Designing a minibinder against ribosomal protein uS9c

The surface this binder covers is a stretch of beta strands and their neighbouring loops on the small ribosomal subunit protein uS9c from Thalassiosira pseudonana. Hydrophobic side chains lie across the strands, with lysines and arginines around them. The binder, a 90-residue miniprotein, meets this patch with its first two helices and the loop between them. All structures and outcomes here come from computer prediction rather than measurement, so real binding may differ.

Target sequence: MNTVFQKDKIGIGKRKRAVARVFLVPGTGTITINKVSGEKYLQYNTNYLNAIKAPLEKLNLTNQFDIVAIVRGGGLTGQTDSIKLGVARLLCKMEHENRLVLKPFGFLSRDARIKERKKYGLRKARKASQYSKR

Starting binder sequence: EELTEEDEQLLQFIINAIADLIEALFDEDEEDLSEETREEINALIDLYIAVYRDRSHLEEFYEIQKKYSHEEDAREAAKDVVKAFREVQQ

Computed backbone of the complex, before any changes:
């Protein structure tokens, strides 16, 4: 006999020292963090609350799912970023095409700024000493 | 097809069961979640969706909630809920 369903429904995000495990359930757009309301947990900081919702907002799903997160470690900023990353990763597990919408905004990267900006600097670095004429 | 107060309580019970399973394994240093726990969480999410969207088994789910909501050890109750839920879906 086979297992009917094996799909992983947990999103995991890590940012600095924060680790978040998140899942989405049908609902009205509420946020629950560590079994308390997200508003209370994040001290009613609308910037943090909006950041967590951002992946859903880009997909127009904000009012269709409730976000539930269990988070440990780091500070509130790191925890917020880890939850956001976990939500974005989970959305891509649910529907692969969501990756096309979310990736350009950097929601799927732990560090979107690591991307190859230094490559151009190295190309020029060796010539700079020659240019130091007197 | 509005949710009753009893439906909302059942949905919250399921959420708390999922959270308890995640918390029980959060401090594991080598792995984030075991495959067994991940499967249990997926089953509880499927139960949540069934309660939220499809009310065909509500009486059985209320009996499960009643049986396990009095348990002092919520994490063990969550495991028993998953087992009972799988039996209902046969």

At the start, the binder's first helix lays Ile15, Ile18 and Ile22 against target Phe23. Its second helix runs from target Asp8 and Lys9 to target Pro26 and Gly27. Each trial mutates the best design so far, called the reference, and is judged against it. Mutations carry forward only when their design becomes the reference.

Trial 1 combines I18L and E39L. Binder Ile18 rests on target Phe23, while Glu39, in the binder's second helix, has no steady partner. The pair is predicted to be harmful. Leu18 still meets target Phe23, Leu39 reaches target Phe5, and binder Glu31 gains a salt bridge to target Lys14. These contacts do not explain the loss, but they show that touching more of the target need not improve a design.

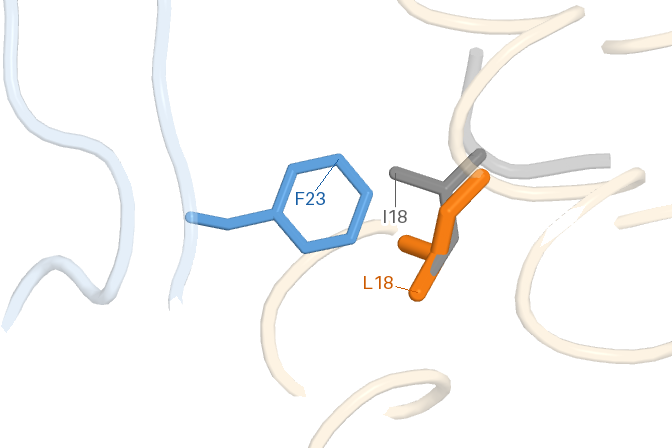
I18L beside target Phe23, with the old side chain in gray, the new one in orange and the target in blue. Throughout, dashed lines are the polar contacts of just the one model drawn; the text goes by what most predictions agree on, which may be fewer bonds.

Trial 2 makes D80G in the binder's fourth helix, where Asp80 has no lasting contact with the target. The result is a predicted gain, and this design becomes the reference. Gly80 makes no steady contact either, and binder Glu23 loses its salt bridge to target Arg72. The interface offers no clear reason for the improvement.

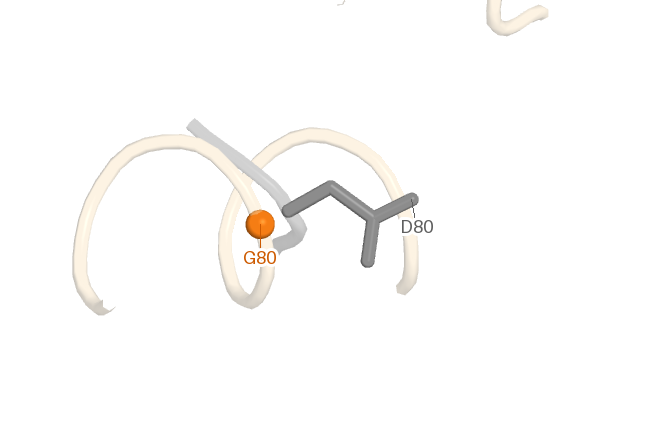
D80G, with no target residue near enough to draw.

Trial 3 pairs F26M with Y52F. Phe26, in the binder's loop, lies against target Arg21, Ile70 and Arg72, and Tyr52, in its second helix, covers target Pro26 and Gly27. The outcome is a predicted loss. The binder shifts, and Met26 touches target Ile10 and Arg21, leaving Ile70 and Arg72. Phe52 keeps the tyrosine's partners. Losing the loop's aromatic ring may be the cost, though the mutations are not tested separately.

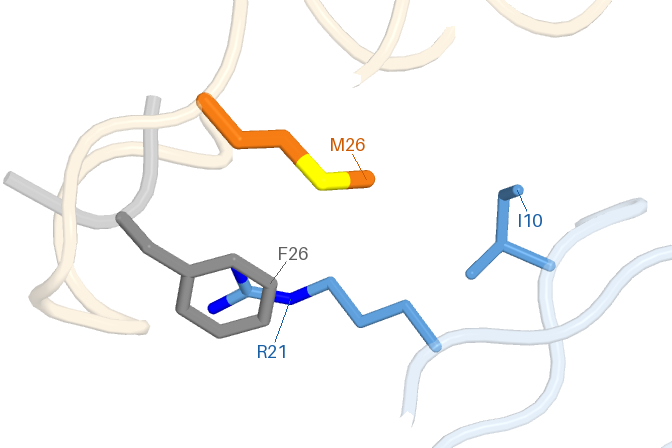
F26M with target Ile10 and Arg21, the old binder overlaid on the new pose.

Trial 4 tries E31V and R53Y. Glu31, in the binder's loop, only grazes target Lys14 and Arg21, as does second-helix Arg53 with target Pro26. Together they are predicted to be very harmful. Val31 forms a backbone hydrogen bond to target Arg21 and Tyr53 settles on target Pro26, but the binder changes position. The new contacts may come at the expense of the overall fit.

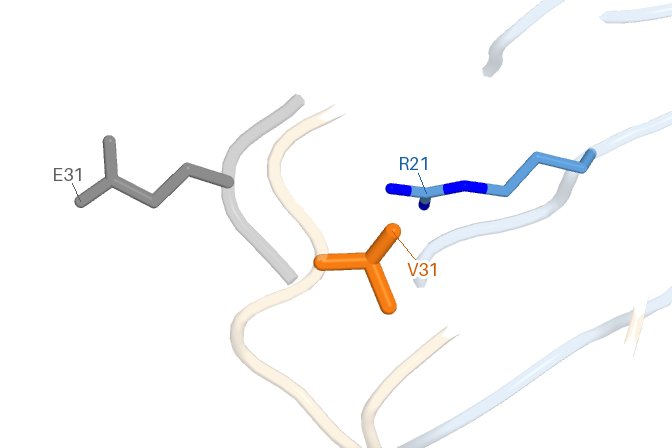
E31V next to target Arg21.

Trial 5 introduces D20N and I41F. Asp20, in the binder's first helix, forms a salt bridge with target Lys35, and Ile41, in the second, touches target Ile10. This is a predicted loss. Phe41 keeps the same partner, while Asn20 offers target Lys35 a neutral hydrogen bond. Giving up the charge pair is a plausible cause.

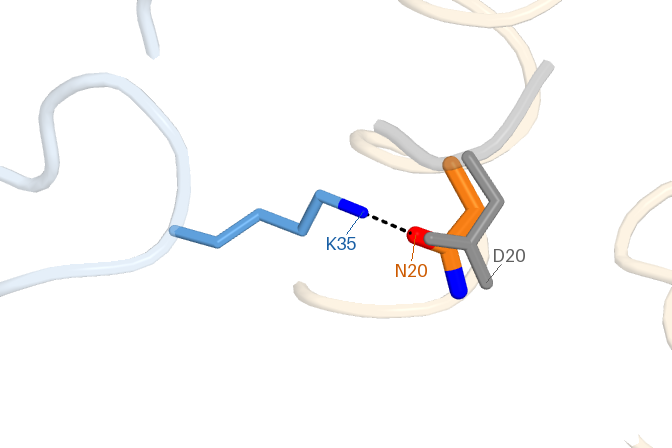
D20N next to target Lys35.

Trial 6 makes A19I and F26W. Ala19, in the binder's first helix, touches target Lys35, and binder Phe26 sits against target Arg21, Ile70 and Arg72. The pair is predicted to be helpful, and both mutations enter the reference. Ile19 adds target Val68 and Ile70 to its reach, while Trp26 keeps the old ring's partners and adds target Val19. Both larger side chains probably cover the hydrophobic strands more fully, although neither can be credited alone.

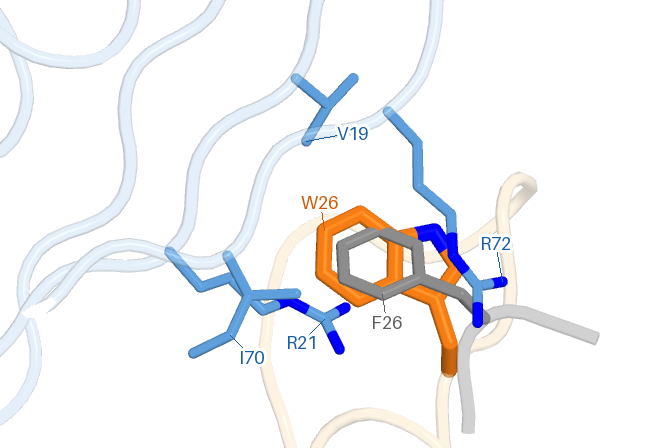
F26W among target Val19, Arg21, Ile70 and Arg72.

Trial 7 combines I19W and R38N. Binder Ile19 nestles against target Lys35, Val68 and Ile70, and Arg38, in the second helix, forms a salt bridge with target Asp8. The predicted loss is large. The binder can no longer be placed reliably, so its new contacts are unknown. Tryptophan may be too bulky here, and asparagine cannot supply arginine's charge.

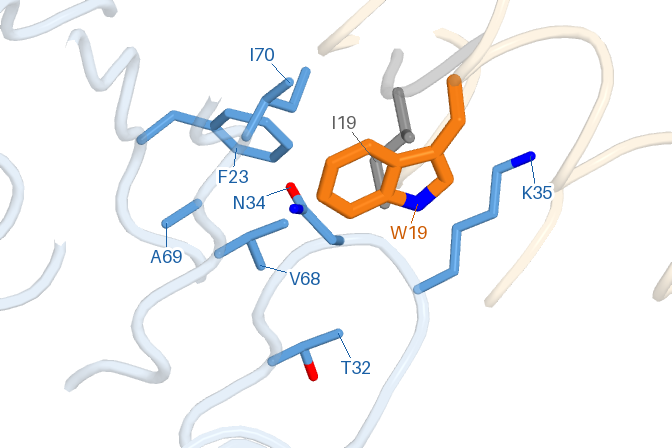
I19W with nearby target residues including Phe23, Lys35, Val68 and Ile70.

Trial 8 changes the first helix with I18K and E23D. Binder Ile18 leans on target Phe23, while binder Glu23 just brushes target Lys35, Ile70 and Arg72. The mutations are predicted to be harmful. Asp23 gains a salt bridge to target Arg72 and Lys18 still meets target Phe23, but binder Ile15 loses target Phe23 and Val25. A charge beside this hydrophobic cluster may cost more than the salt bridge returns.

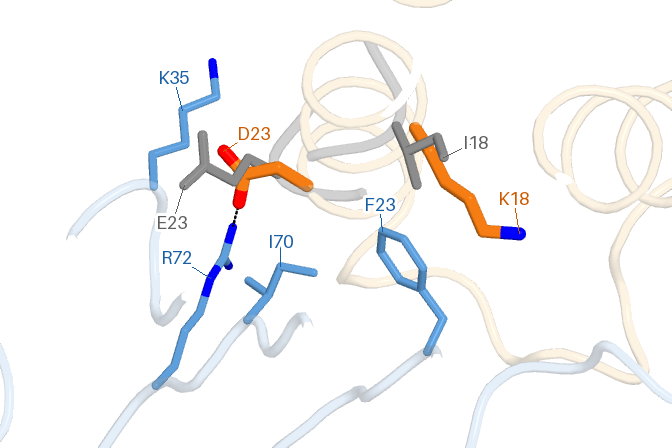
E23D and I18K with target Phe23, Lys35, Ile70 and Arg72.

Trial 9 pairs I19F with E30Q. Binder Ile19 contacts target Lys35, Val68 and Ile70, and Glu30, in the binder's loop, skims target Arg21. The result is a large predicted loss. Phe19 adds target Asn34, but the binder moves and its Ile15 comes away from target Phe23, Val25 and Val68. The ring may lever the first helix out of its seat.

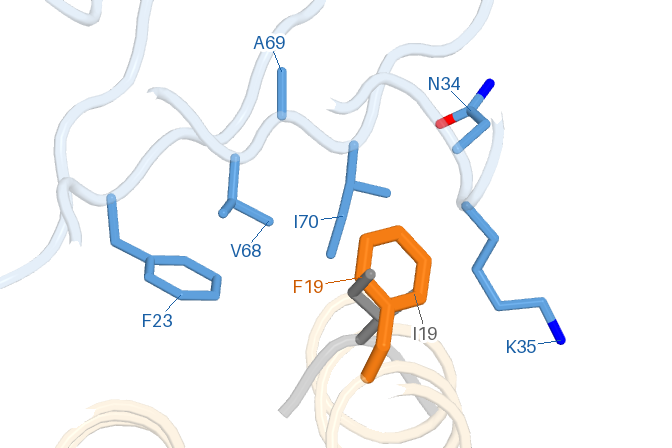
I19F with target Phe23, Asn34, Lys35, Val68, Ala69 and Ile70.

Trial 10 tests R53Y alone. In this reference, binder Arg53 has no steady target contact. The mutation is predicted to be harmful. Tyr53 again lies on target Pro26, and binder Leu33 picks up target Ile12, so the contacts do not account for the result. Arginine may simply suit this edge of the helix better, being more soluble and more helix-friendly.

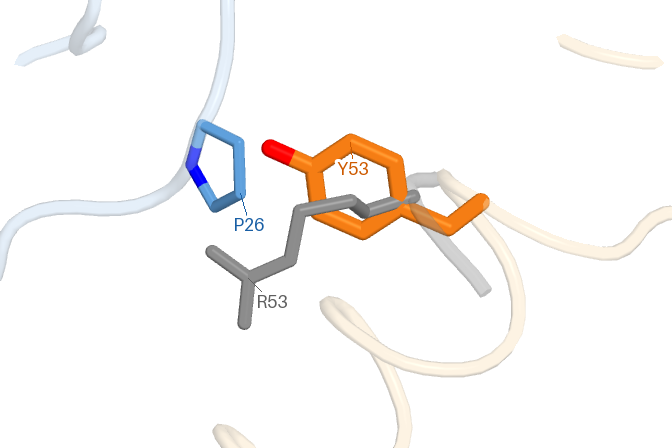
R53Y beside target Pro26.

Trial 11 tries I19S and D27P. Binder Ile19 spans target Lys35, Val68 and Ile70, while Asp27, in the binder's loop, has only glancing contact with target Arg21. The pair is predicted to be very harmful. Pro27 makes a backbone hydrogen bond to target Arg21, but Ser19 keeps only target Lys35. The binder shifts, and its Ile15 again loses its hydrophobic partners. Serine is probably too small and polar to replace isoleucine, and proline may also constrain the loop.

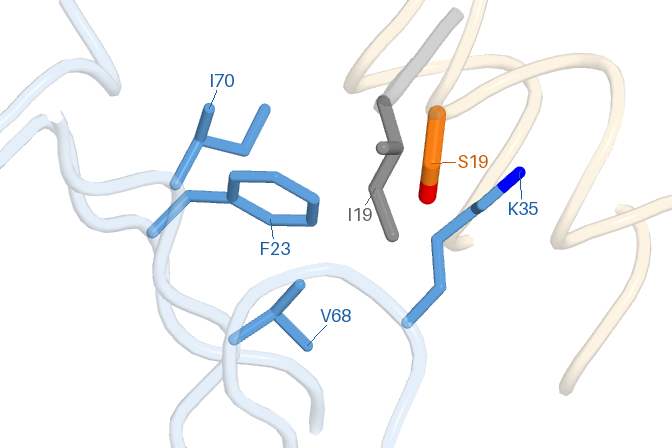
I19S with target Phe23, Lys35, Val68 and Ile70.

Trial 12 changes the second helix with I41F and I49T. Binder Ile41 now hardly reaches target Ile10, and binder Ile49 rests on target Pro26. This is a predicted gain, and the design becomes the reference. Phe41 sits against target Ile10, and Thr49 stays on target Pro26. The ring may close a gap, while threonine may leave less hydrophobic surface exposed. I41F was also part of the loss in trial 5, so its own contribution is unsettled.

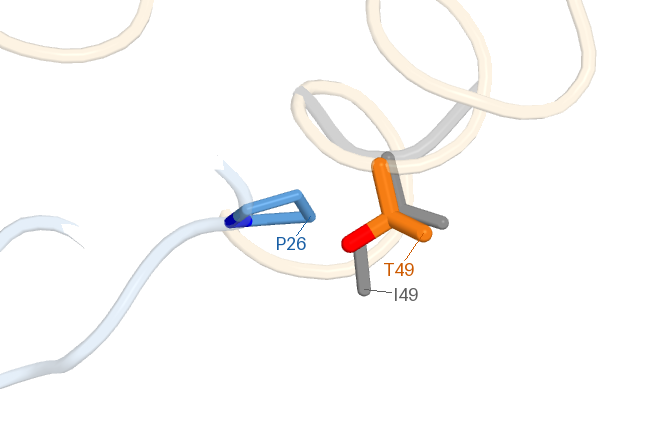
I49T beside target Pro26.

Trial 13 makes E39D in the second helix, where binder Glu39 has no consistent target partner. It is predicted to be harmless but brings no gain, so the reference stays. Asp39 is similarly unengaged, and shortening a free side chain while keeping its charge probably changes little.

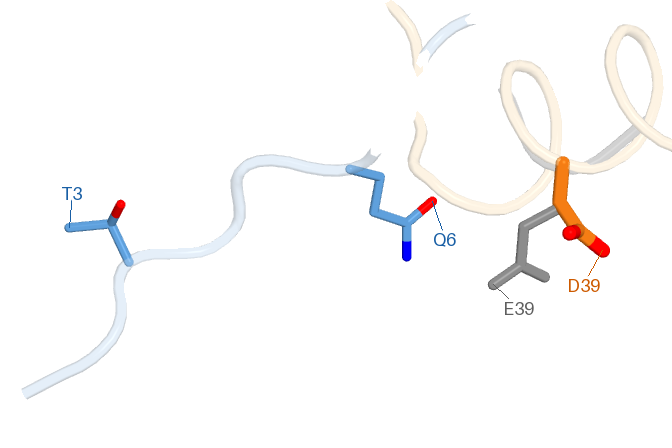
E39D with target Thr3 and Gln6.

Trial 14 tests W26A. Binder Trp26 lies across target Val19, Arg21, Ile70 and Arg72, and its backbone hydrogen-bonds to that Arg21. The outcome is a predicted loss. Ala26 keeps the backbone bond but none of the packing, and a new salt bridge from binder Glu30 to target Lys93 does not compensate. Because this mutation stands alone, it is good evidence that the large side chain matters to the modelled interface.

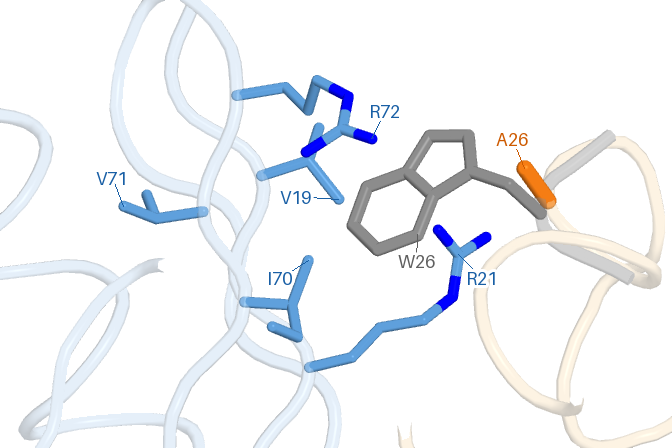
W26A with target Val19, Arg21, Ile70, Val71 and Arg72.

Trial 15 reverses a charge with E35K. Glu35, in the binder's second helix, makes no steady target contact. The change is predicted to be neutral, and the reference is kept. The new lysine finds no partner either, which likely explains the tolerance. Binder Glu30 comes near the like-charged target Asp8 without an evident penalty.

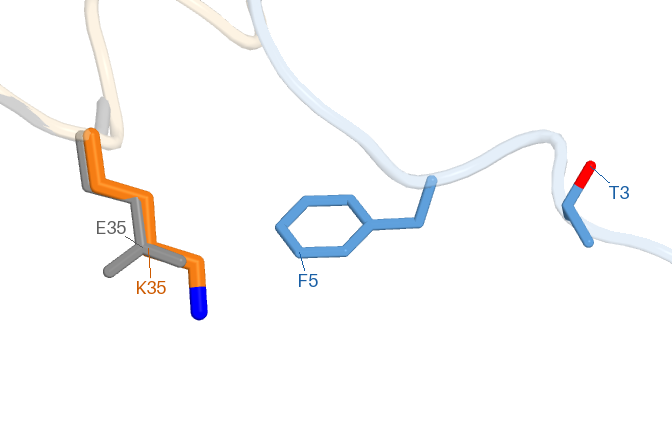
E35K with target Thr3 and Phe5.

Trial 16 makes I45M. Ile45, in the binder's second helix, fits against target Lys9 and Phe23. The predicted loss is large. Met45 touches target Phe5, Phe23 and Val25 but leaves Lys9, and binder Asn42 loses its hydrogen bonds to the backbone of target Lys7 and Lys9. The longer side chain may disturb the target loop that Asn42 holds.

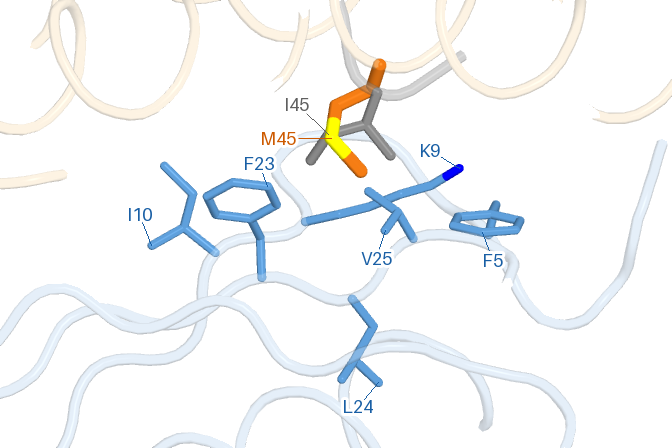
I45M with target residues including Phe5, Lys9, Phe23 and Val25.

Trial 17 combines D20F and E23N. Binder Asp20 pairs with target Lys35, and binder Glu23 lightly touches target Lys35, Ile70 and Arg72. The mutations are predicted to be very harmful. Asn23 hydrogen-bonds to target Arg72, but Phe20 finds no steady partner and the salt bridge is gone. Removing acidic side chains opposite a basic patch is a likely cause, consistent with trial 5.

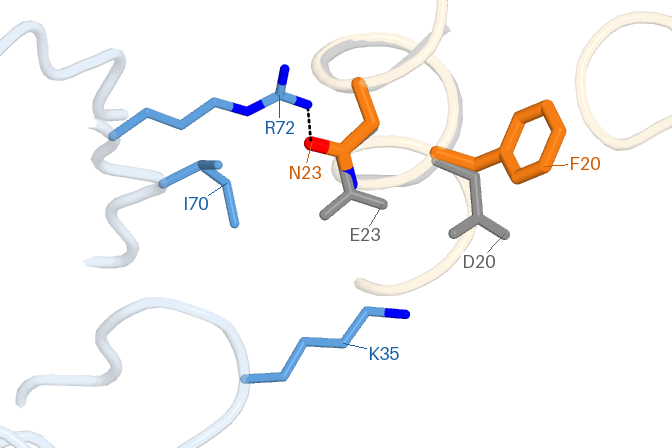
E23N and D20F with target Lys35, Ile70 and Arg72.

Trial 18 pairs N42Q with I45F. Binder Asn42 hydrogen-bonds to the backbone of target Lys7 and Lys9, and binder Ile45 touches target Lys9 and Phe23. This is a predicted loss. Phe45 adds target Val25, but Gln42 merely grazes target Gln6 and Lys9, and binder Asp46 loses its salt bridge to that lysine. Hydrogen bonds need precise geometry, which either larger side chain could upset.

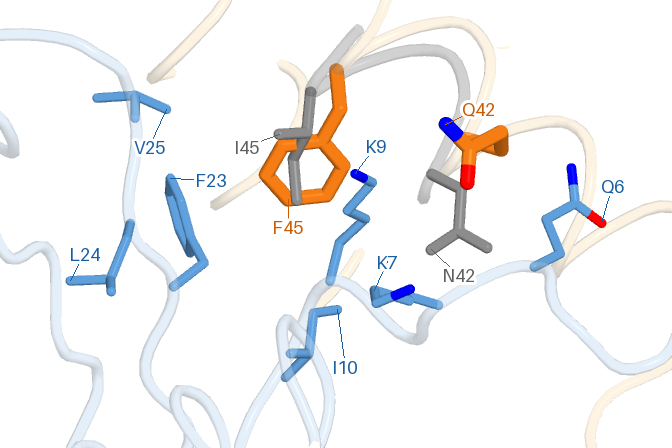
I45F and N42Q with target residues including Gln6, Lys7, Lys9, Phe23 and Val25.

The best design overall comes from trial 12 and carries A19I, F26W, I41F, I49T and D80G. It is a large predicted gain over the start, and its interface is modelled with confidence.

Final binder sequence: EELTEEDEQLLQFIINAIIDLIEALWDEDEEDLSEETREEFNALIDLYTAVYRDRSHLEEFYEIQKKYSHEEDAREAAKGVVKAFREVQQ

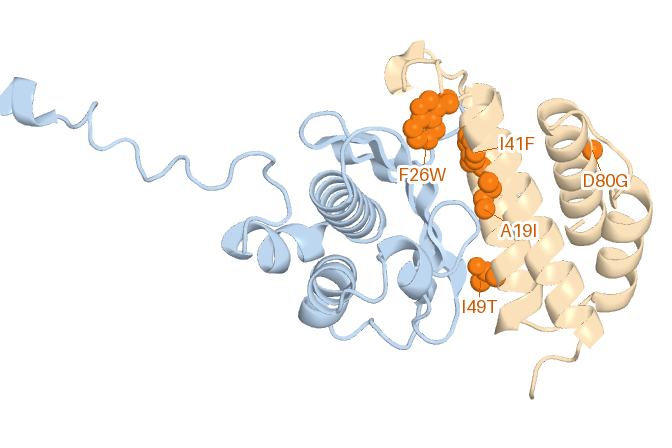
The whole final complex, with the target in pale blue, the binder in pale orange and the side chains that differ from the start as orange spheres.

The predictions favor a closely fitted hydrophobic centre, with isoleucines at binder positions 15, 18, 19 and 22 covering target Phe23, Val25, Val68 and Ile70. Binder position 19 seems to prefer a medium-sized hydrophobic side chain, since tryptophan, phenylalanine and serine all accompany large losses, though always alongside another mutation. At binder position 26, the predictions favor a large aromatic ring across target Val19, Arg21, Ile70 and Arg72. Along the second helix, the best design places Phe41 on target Ile10, Ile45 on target Lys9 and Phe23, and Tyr48, Thr49 and Tyr52 around target Pro26.

Around that centre, the predictions favor well-placed polar partners: binder Asp20 for target Lys35, binder Arg38 for target Asp8, binder Asp46 for target Lys9, and binder Asn42 for the backbone of target Lys7 and Lys9. Binder positions 35 and 39 tolerate the charged replacements tried. The changes to avoid, as modelled, are removing the acid at binder position 20 or the ring at 26, lengthening the side chains at 42 and 45, putting tyrosine at 53, and adding contacts at the price of pulling binder Ile15 off the target.